The target was the Immunity protein 63 domain-containing protein from Bacillales.

Target sequence: MAIGDYQFILYPIGNSPILTEDGMEFVGPNYFNFVQAVKELEKLRYMKNDPTLKSWNSFDDACYFVYNDGKYKVEIELNTGTIAEEAEMISVRTNIYKVEGNVTEALHICRILCDSLNLCCWGMKLRKIVNLNDIQDVNATINNFNKLRNKY

Starting minibinder sequence: MSKEERLEEIYKRIRRELRERLKKVRDSLEKMEEVFREMAEELLRKAAREGATEKRKALYYGRLKVAFYFQLDNF

All structures and binding outcomes described here were predicted by computation rather than measured.

## Variant 1

R15→D/K65→A/N74→Q was expected to weaken the complex greatly relative to the starting design, the first incumbent. Binder R15 and K65 had formed salt bridges with target E25 and E77, and N74 had hydrogen-bonded to target R127. The variant could not be placed reliably, plausibly because one positive charge facing an acidic surface was reversed and another removed.

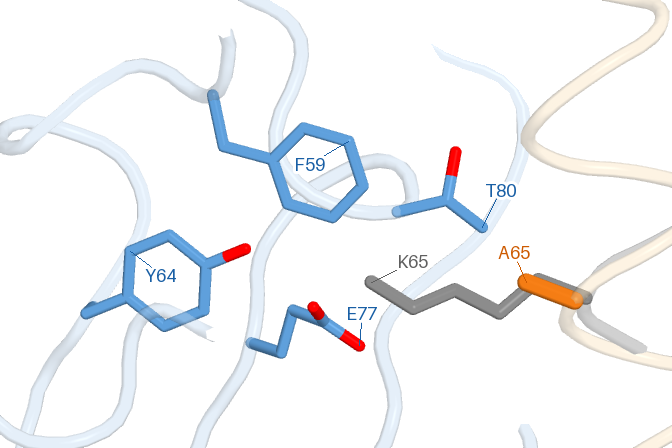
K65→A overlaid on the earlier pose, with the old side chain gray, the new one orange, and target F59, Y64, E77 and T80 blue. Only one of the repeated predictions is pictured each time, with dashes for its possible hydrogen bonds; the description keeps to bonds found in a majority of the models.

## Variant 2

Y11→K/R63→Y/D73→W was judged a heavy loser in predicted binding. Binder Y11 and R63 had both engaged target E25, while D73 had paired with target K125. No dependable binding mode emerged, but neither aromatic replacement could have preserved the salt bridge of its predecessor.

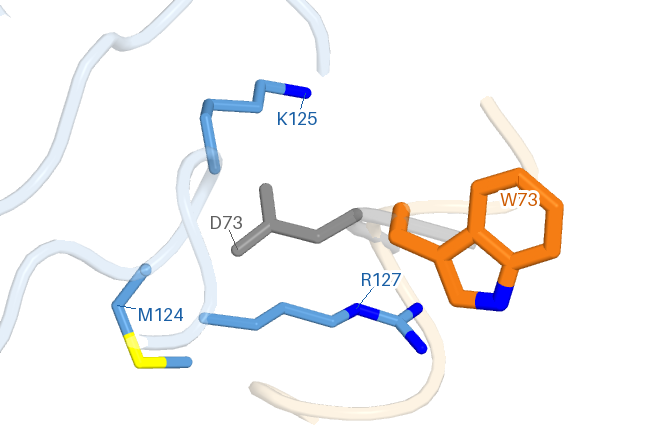
D73→W overlaid on the earlier pose, beside target M124, K125 and R127.

## Variant 3

For Y11→N/G62→Q/V66→W, predicted affinity was far lower than the incumbent's. Binder Y11 had hydrogen-bonded to target E25, G62 had grazed target T80, and V66 had rested against target M24 and M89. Enlarging two residues a helical turn apart may have crowded the interface, although the variant's placement was too uncertain to confirm this.

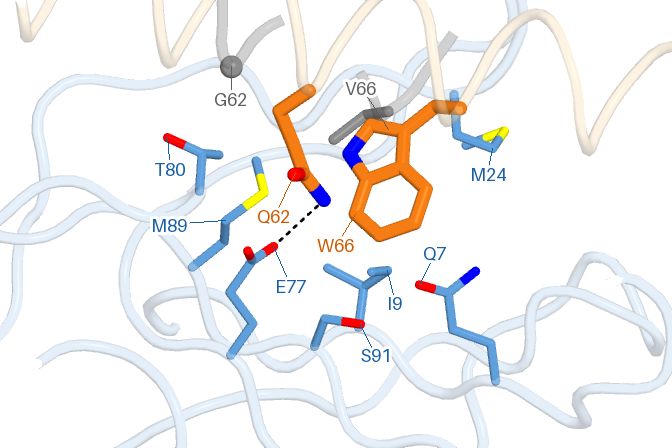
V66→W and G62→Q among target residues including M24, T80 and M89.

## Variant 4

With R19→E/R37→Q/L72→A, computed binding was greatly weakened, and no credible pose was found. Binder R19 had formed salt bridges with target E21 and D22, so glutamate there probably introduced repulsion. The other substitutions altered R37, which had lain against target W56, and L72, which had brushed target M1 and I3.

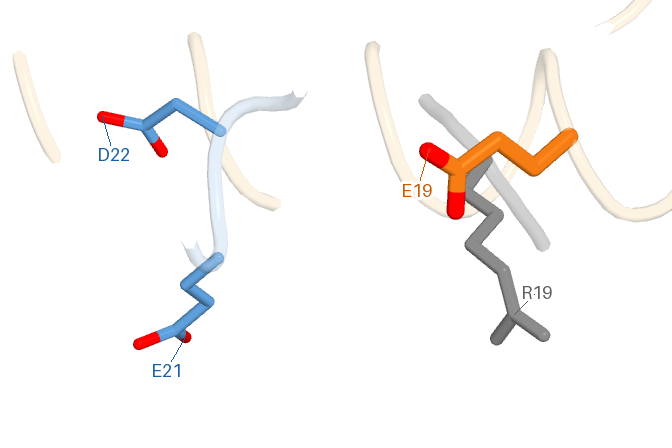
R19→E beside target E21 and D22.

## Variant 5

R19→E/L59→I/F70→Y seemed to hurt predicted binding severely. The charge reversal facing target E21 and D22 recurred, and a hydroxyl was added to binder F70, which had nestled against target L19, G23, M24 and R127. Binder L59 had only skimmed target E88. Without a trustworthy pose, the charge reversal remained a likely but unproven cause.

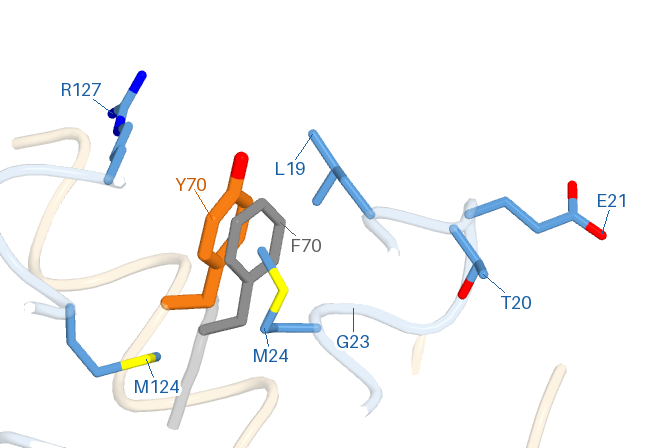
F70→Y near target L19, G23, M24 and R127.

## Variant 6

Y11→I/R15→V/A67→E/F70→Y behaved in the predictions as a badly compromised binder. It removed two polar partners of target E25 and placed a carboxylate at binder position 67, where alanine had lightly touched target D22, G23 and M24. Either change could have accounted for the lack of a reliable pose, so the tyrosine could not be blamed individually.

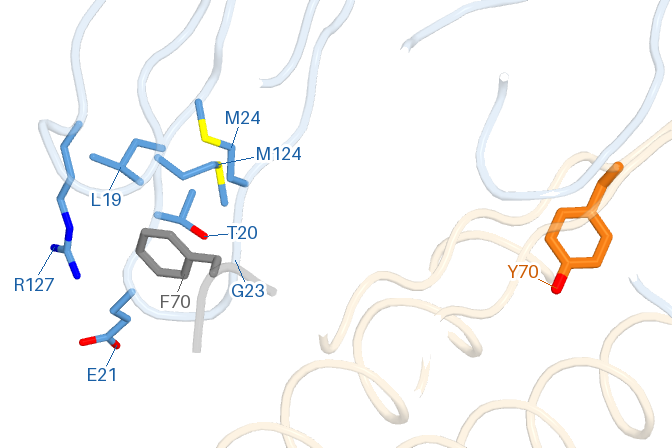
F70→Y superimposed on the earlier pose, with target L19, G23, M24 and R127.

## Variant 7

R15→N/R19→A/E33→P/F70→V was expected to destabilize the complex greatly. Two binder arginines serving target E21, D22 and E25 disappeared, as did the ring lying against target L19 and M24. Proline may also have distorted the binder's second helix, where E33 had scarcely reached the target. The resulting arrangement was too uncertain to interpret.

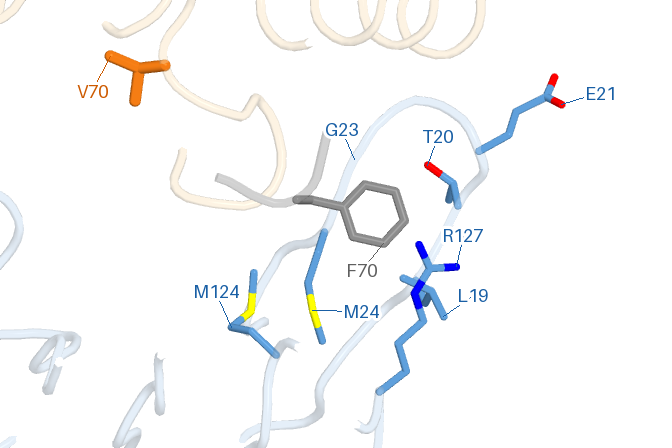
F70→V overlaid on the earlier pose, near target L19, G23, M24 and R127.

## Variant 8

R16→N/K65→T/Y69→W was judged about neutral for predicted binding, and the incumbent was retained. Binder N16 gave up salt bridges to target E21 and D22, and T65 gave up one to target E77. Whereas binder Y69 had contacted target M1 and Q7 and hydrogen-bonded to E77, W69 spread across target Q7, I9, T80 and S91. Packing around target W56 also shifted. The broader ring may have offset the lost polar interactions.

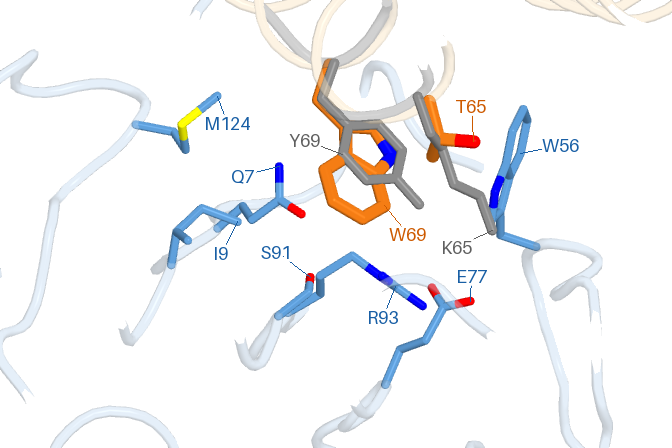
Y69→W and K65→T with target Q7, I9, W56, E77 and S91.

## Variant 9

For R15→Y/G62→L/D73→Y, modelled affinity fell far below the incumbent's, and no pose could be trusted. The tyrosines removed the charges that had paired with target E25 and K125. Leucine added bulk close to target T80, where, as in variant 3, there may have been little room.

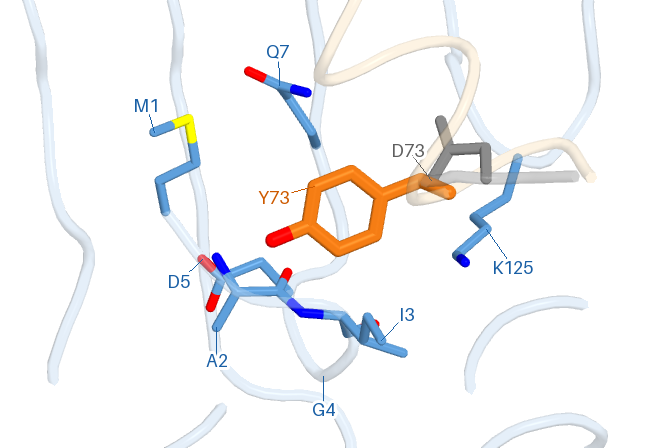
D73→Y overlaid on the earlier pose, with target M1, I3, Q7 and K125.

## Variant 10

With E8→R/D27→G/F70→W, computed binding was greatly improved, and all three substitutions were carried forward in a new incumbent. Binder E8 had sat near the like-charged target E25, whereas R8 formed a salt bridge with it. Binder W70 kept the phenylalanine's contacts with target L19, G23 and M24, exchanging R127 for D22 and M124. Position 27, in a binder loop, made no persistent contact before or after.

Elsewhere, binder R15 gained a salt bridge to target D22, while binder R19 lost one to target E21. Turning repulsion into attraction and widening the aromatic surface both plausibly contributed, but neither was tested alone.

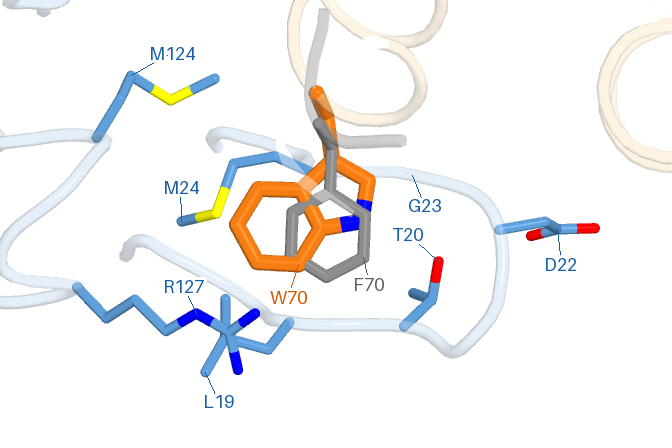
F70→W against target L19, D22, G23, M24 and M124.

## Variant 11

R8→H/R15→F/W70→L/N74→W appeared to damage predicted binding severely, leaving no reliable pose. Both binder arginines paired with target E25 were removed, the broad ring over target G23 and M24 gave way to a smaller side chain, and the asparagine bonded to target R127 was replaced. Charge pairing and packing probably suffered together.

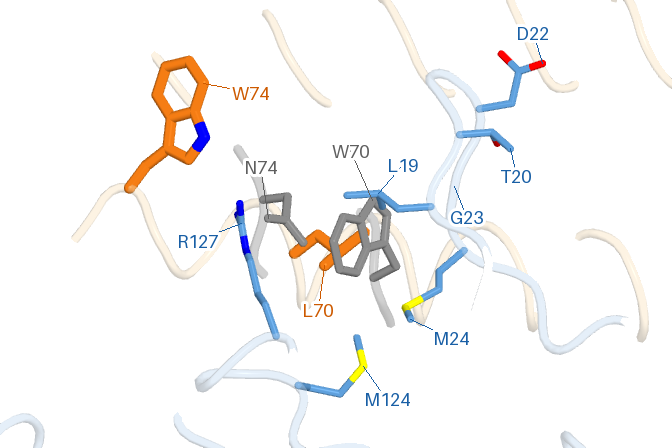
W70→L and N74→W near target G23, M24, M124 and R127.

## Variant 12

K3→L/L59→K/Q71→L behaved as a much poorer binder in the predictions. Binder K59 traded leucine's packing against target Y31 and E88 for a salt bridge to E88, but binder R63 lost the bridge it had made there in the incumbent. Binder L71 still touched target D22 but lacked glutamine's hydrogen bond to its backbone, perhaps a costly loss. Position 3 made no lasting target contact.

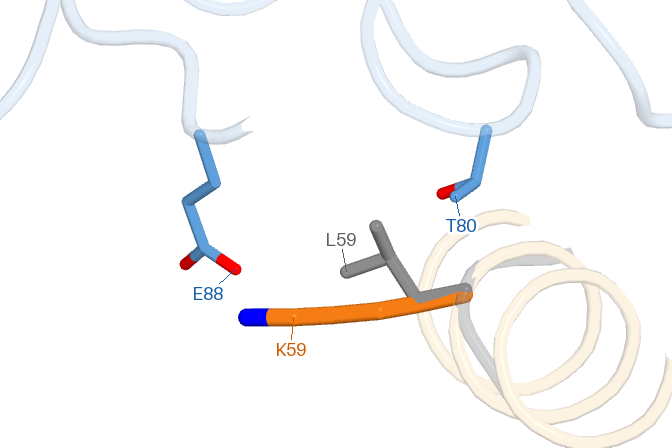
L59→K beside target T80 and E88, with the old binder overlaid on the new pose.

## Variant 13

K55→Y/R63→K/Y69→V was expected to weaken the complex greatly. Binder Y55 kept contact with target A84 and added T82, and binder K63 preserved the salt bridge to target E88. Position 69 changed most: tyrosine had touched target M1 and Q7 and hydrogen-bonded to E77 and R93, whereas valine reached only target W56. Loss of this ring was the likeliest explanation.

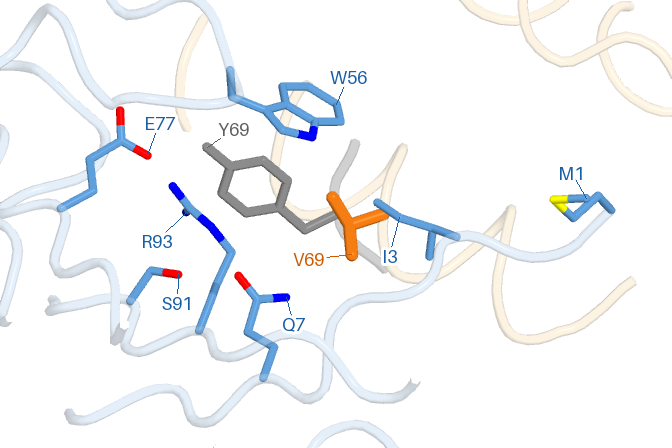
Y69→V with target M1, Q7, W56, E77 and R93.

## Variant 14

R37→I/K65→H/W70→L was judged a loser for predicted binding by a wide margin. Binder R37 had leaned on target W56, and K65 had bonded to target Y64 and E77. Histidine, shorter and mostly uncharged, was unlikely to sustain the E77 salt bridge. As in variant 11, leucine at position 70 accompanied an unresolved pose, though again alongside other substitutions.

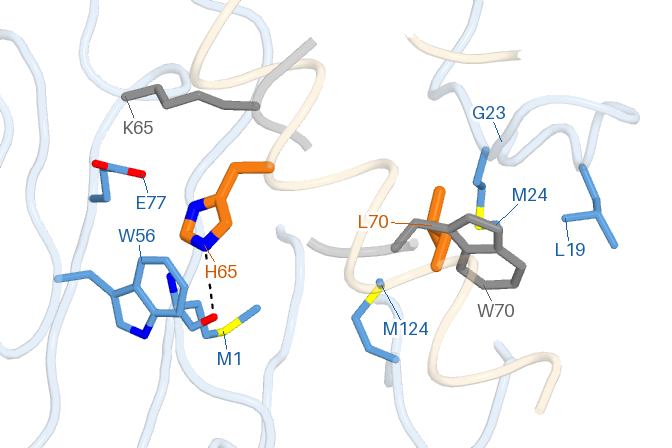
W70→L and K65→H with target L19, M24, W56 and E77.

## Variant 15

For L59→M/Y60→W/V66→L/Y69→W, predicted affinity was higher, and the variant became the incumbent with all four substitutions. Binder V66 had contacted only target M89, whereas L66 also reached target I9, M24 and F26. Binder W69 gave up tyrosine's hydrogen bonds but lay across target Q7, I9, E77 and S91. Binder M59 kept the contacts with target Y31 and E88, and position 60 still had no steady partner. Fuller coverage of the target's strands by positions 66 and 69 was the most plausible source of the gain.

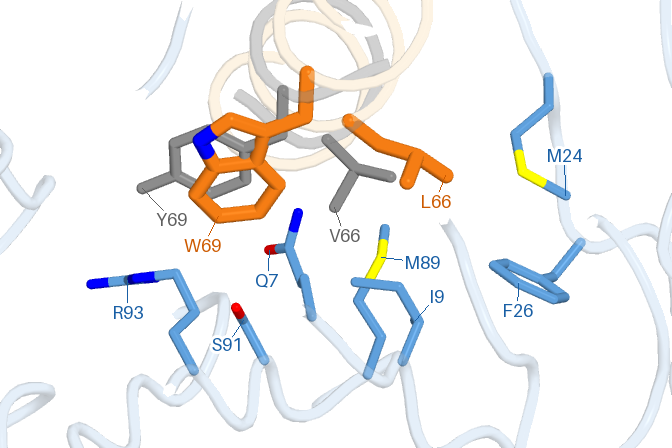
Y69→W and V66→L against target Q7, I9, M24, F26, M89 and S91.

## Variant 16

With L44→H/E54→K/L72→M, computed binding was greatly weakened relative to the incumbent. Binder H44 lost a marginal contact with target F59, K54 no longer touched target I83, and M72 met target I3 instead of M1 and W56. Binder K55 also lost its interactions with target A84 and E86, suggesting that the start of the third helix had loosened from this target loop.

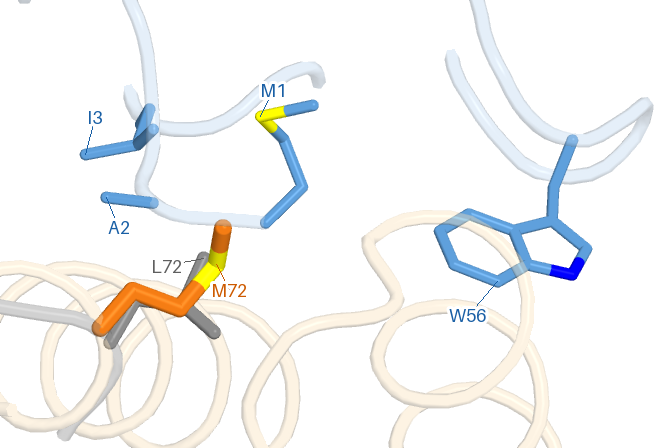
L72→M near target M1, A2, I3 and W56.

## Variant 17

K57→Y/L66→F/W69→H/D73→E seemed to hurt predicted binding. Binder F66 kept target I9 and M89 but left M24 and F26 for a more polar patch including E77, N79 and S91. Binder H69 hydrogen-bonded to target E77 without tryptophan's broad packing. Binder E73 retained the bridge to target K125, and position 57 lost only a glancing contact. A poorer fit at positions 66 and 69 probably explained the decline.

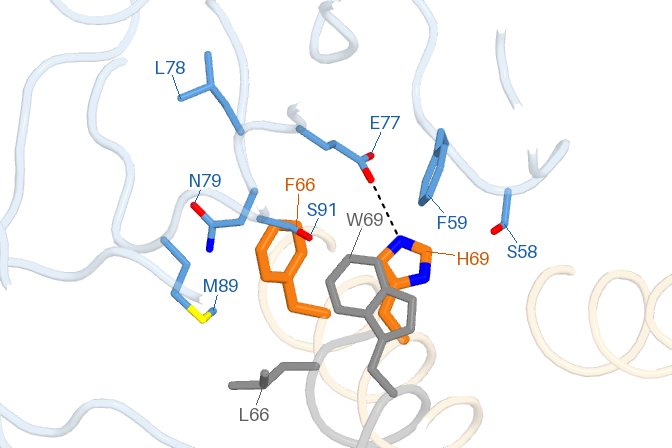
L66→F and W69→H with target E77, L78, N79, M89 and S91.

## Variant 18

E33→F/M59→R/N74→F behaved in the predictions as a weaker binder than the incumbent. Binder F33 touched target F59 as well as W56, while binder R59 bonded to target Y31 and E86 but left E88. Binder F74 rested against target R127 without asparagine's hydrogen bond. With gains alongside losses, the contacts did not clearly explain the result.

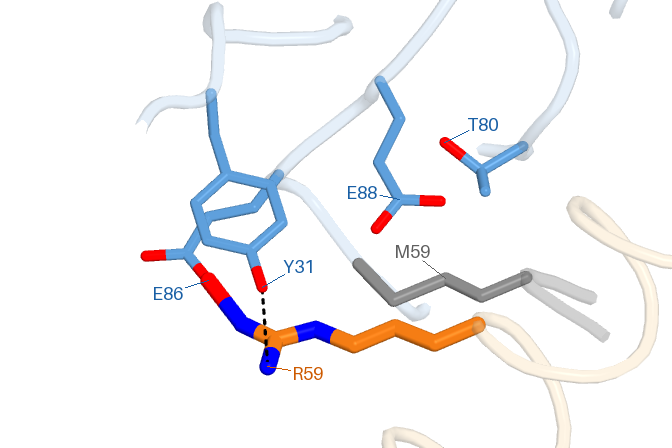
M59→R among target Y31, T80, E86 and E88.

## The final design and the target's preferences

Variant 15 was the best design overall and was predicted to bind far better than the start. It carried E8→R/D27→G/F70→W together with L59→M/Y60→W/V66→L/Y69→W.

Final sequence: MSKEERLREIYKRIRRELRERLKKVRGSLEKMEEVFREMAEELLRKAAREGATEKRKAMWYGRLKLAFWWQLDNF

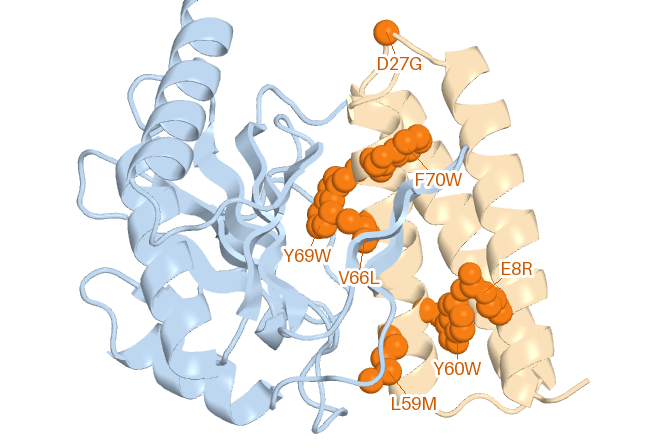
The final complex, with the target pale blue, the binder pale orange, and side chains differing from the start shown as orange spheres.

The predictions favored a hydrophobic centre on the binder's third helix: leucine at 66 against target I9, M24, F26 and M89, a large aromatic at 69 over target Q7, I9, E77 and S91, and tryptophan at 70 along target E21 to M24. Beside it, binder L29, E33, F68 and L72 surrounded target W56, and binder A58 and Y61 met target F59.

Around this centre, they favored complementary charges. Binder R8, R15 and R19 faced the acidic target patch of E21, D22 and E25, while binder K55, R63, K65 and D73 paired with target E86, E88, E77 and K125, respectively. The amides of binder Q71 and N74 supplied hydrogen bonds to the target's D22 backbone and R127.

Variants fared worse when they replaced the arginine at binder position 15 or 19, enlarged G62, put an aromatic at 66 or 73, shrank the ring at 69 or 70, or made 71 or 74 hydrophobic. Because every variant combined several substitutions, each of these positional preferences remained an inference.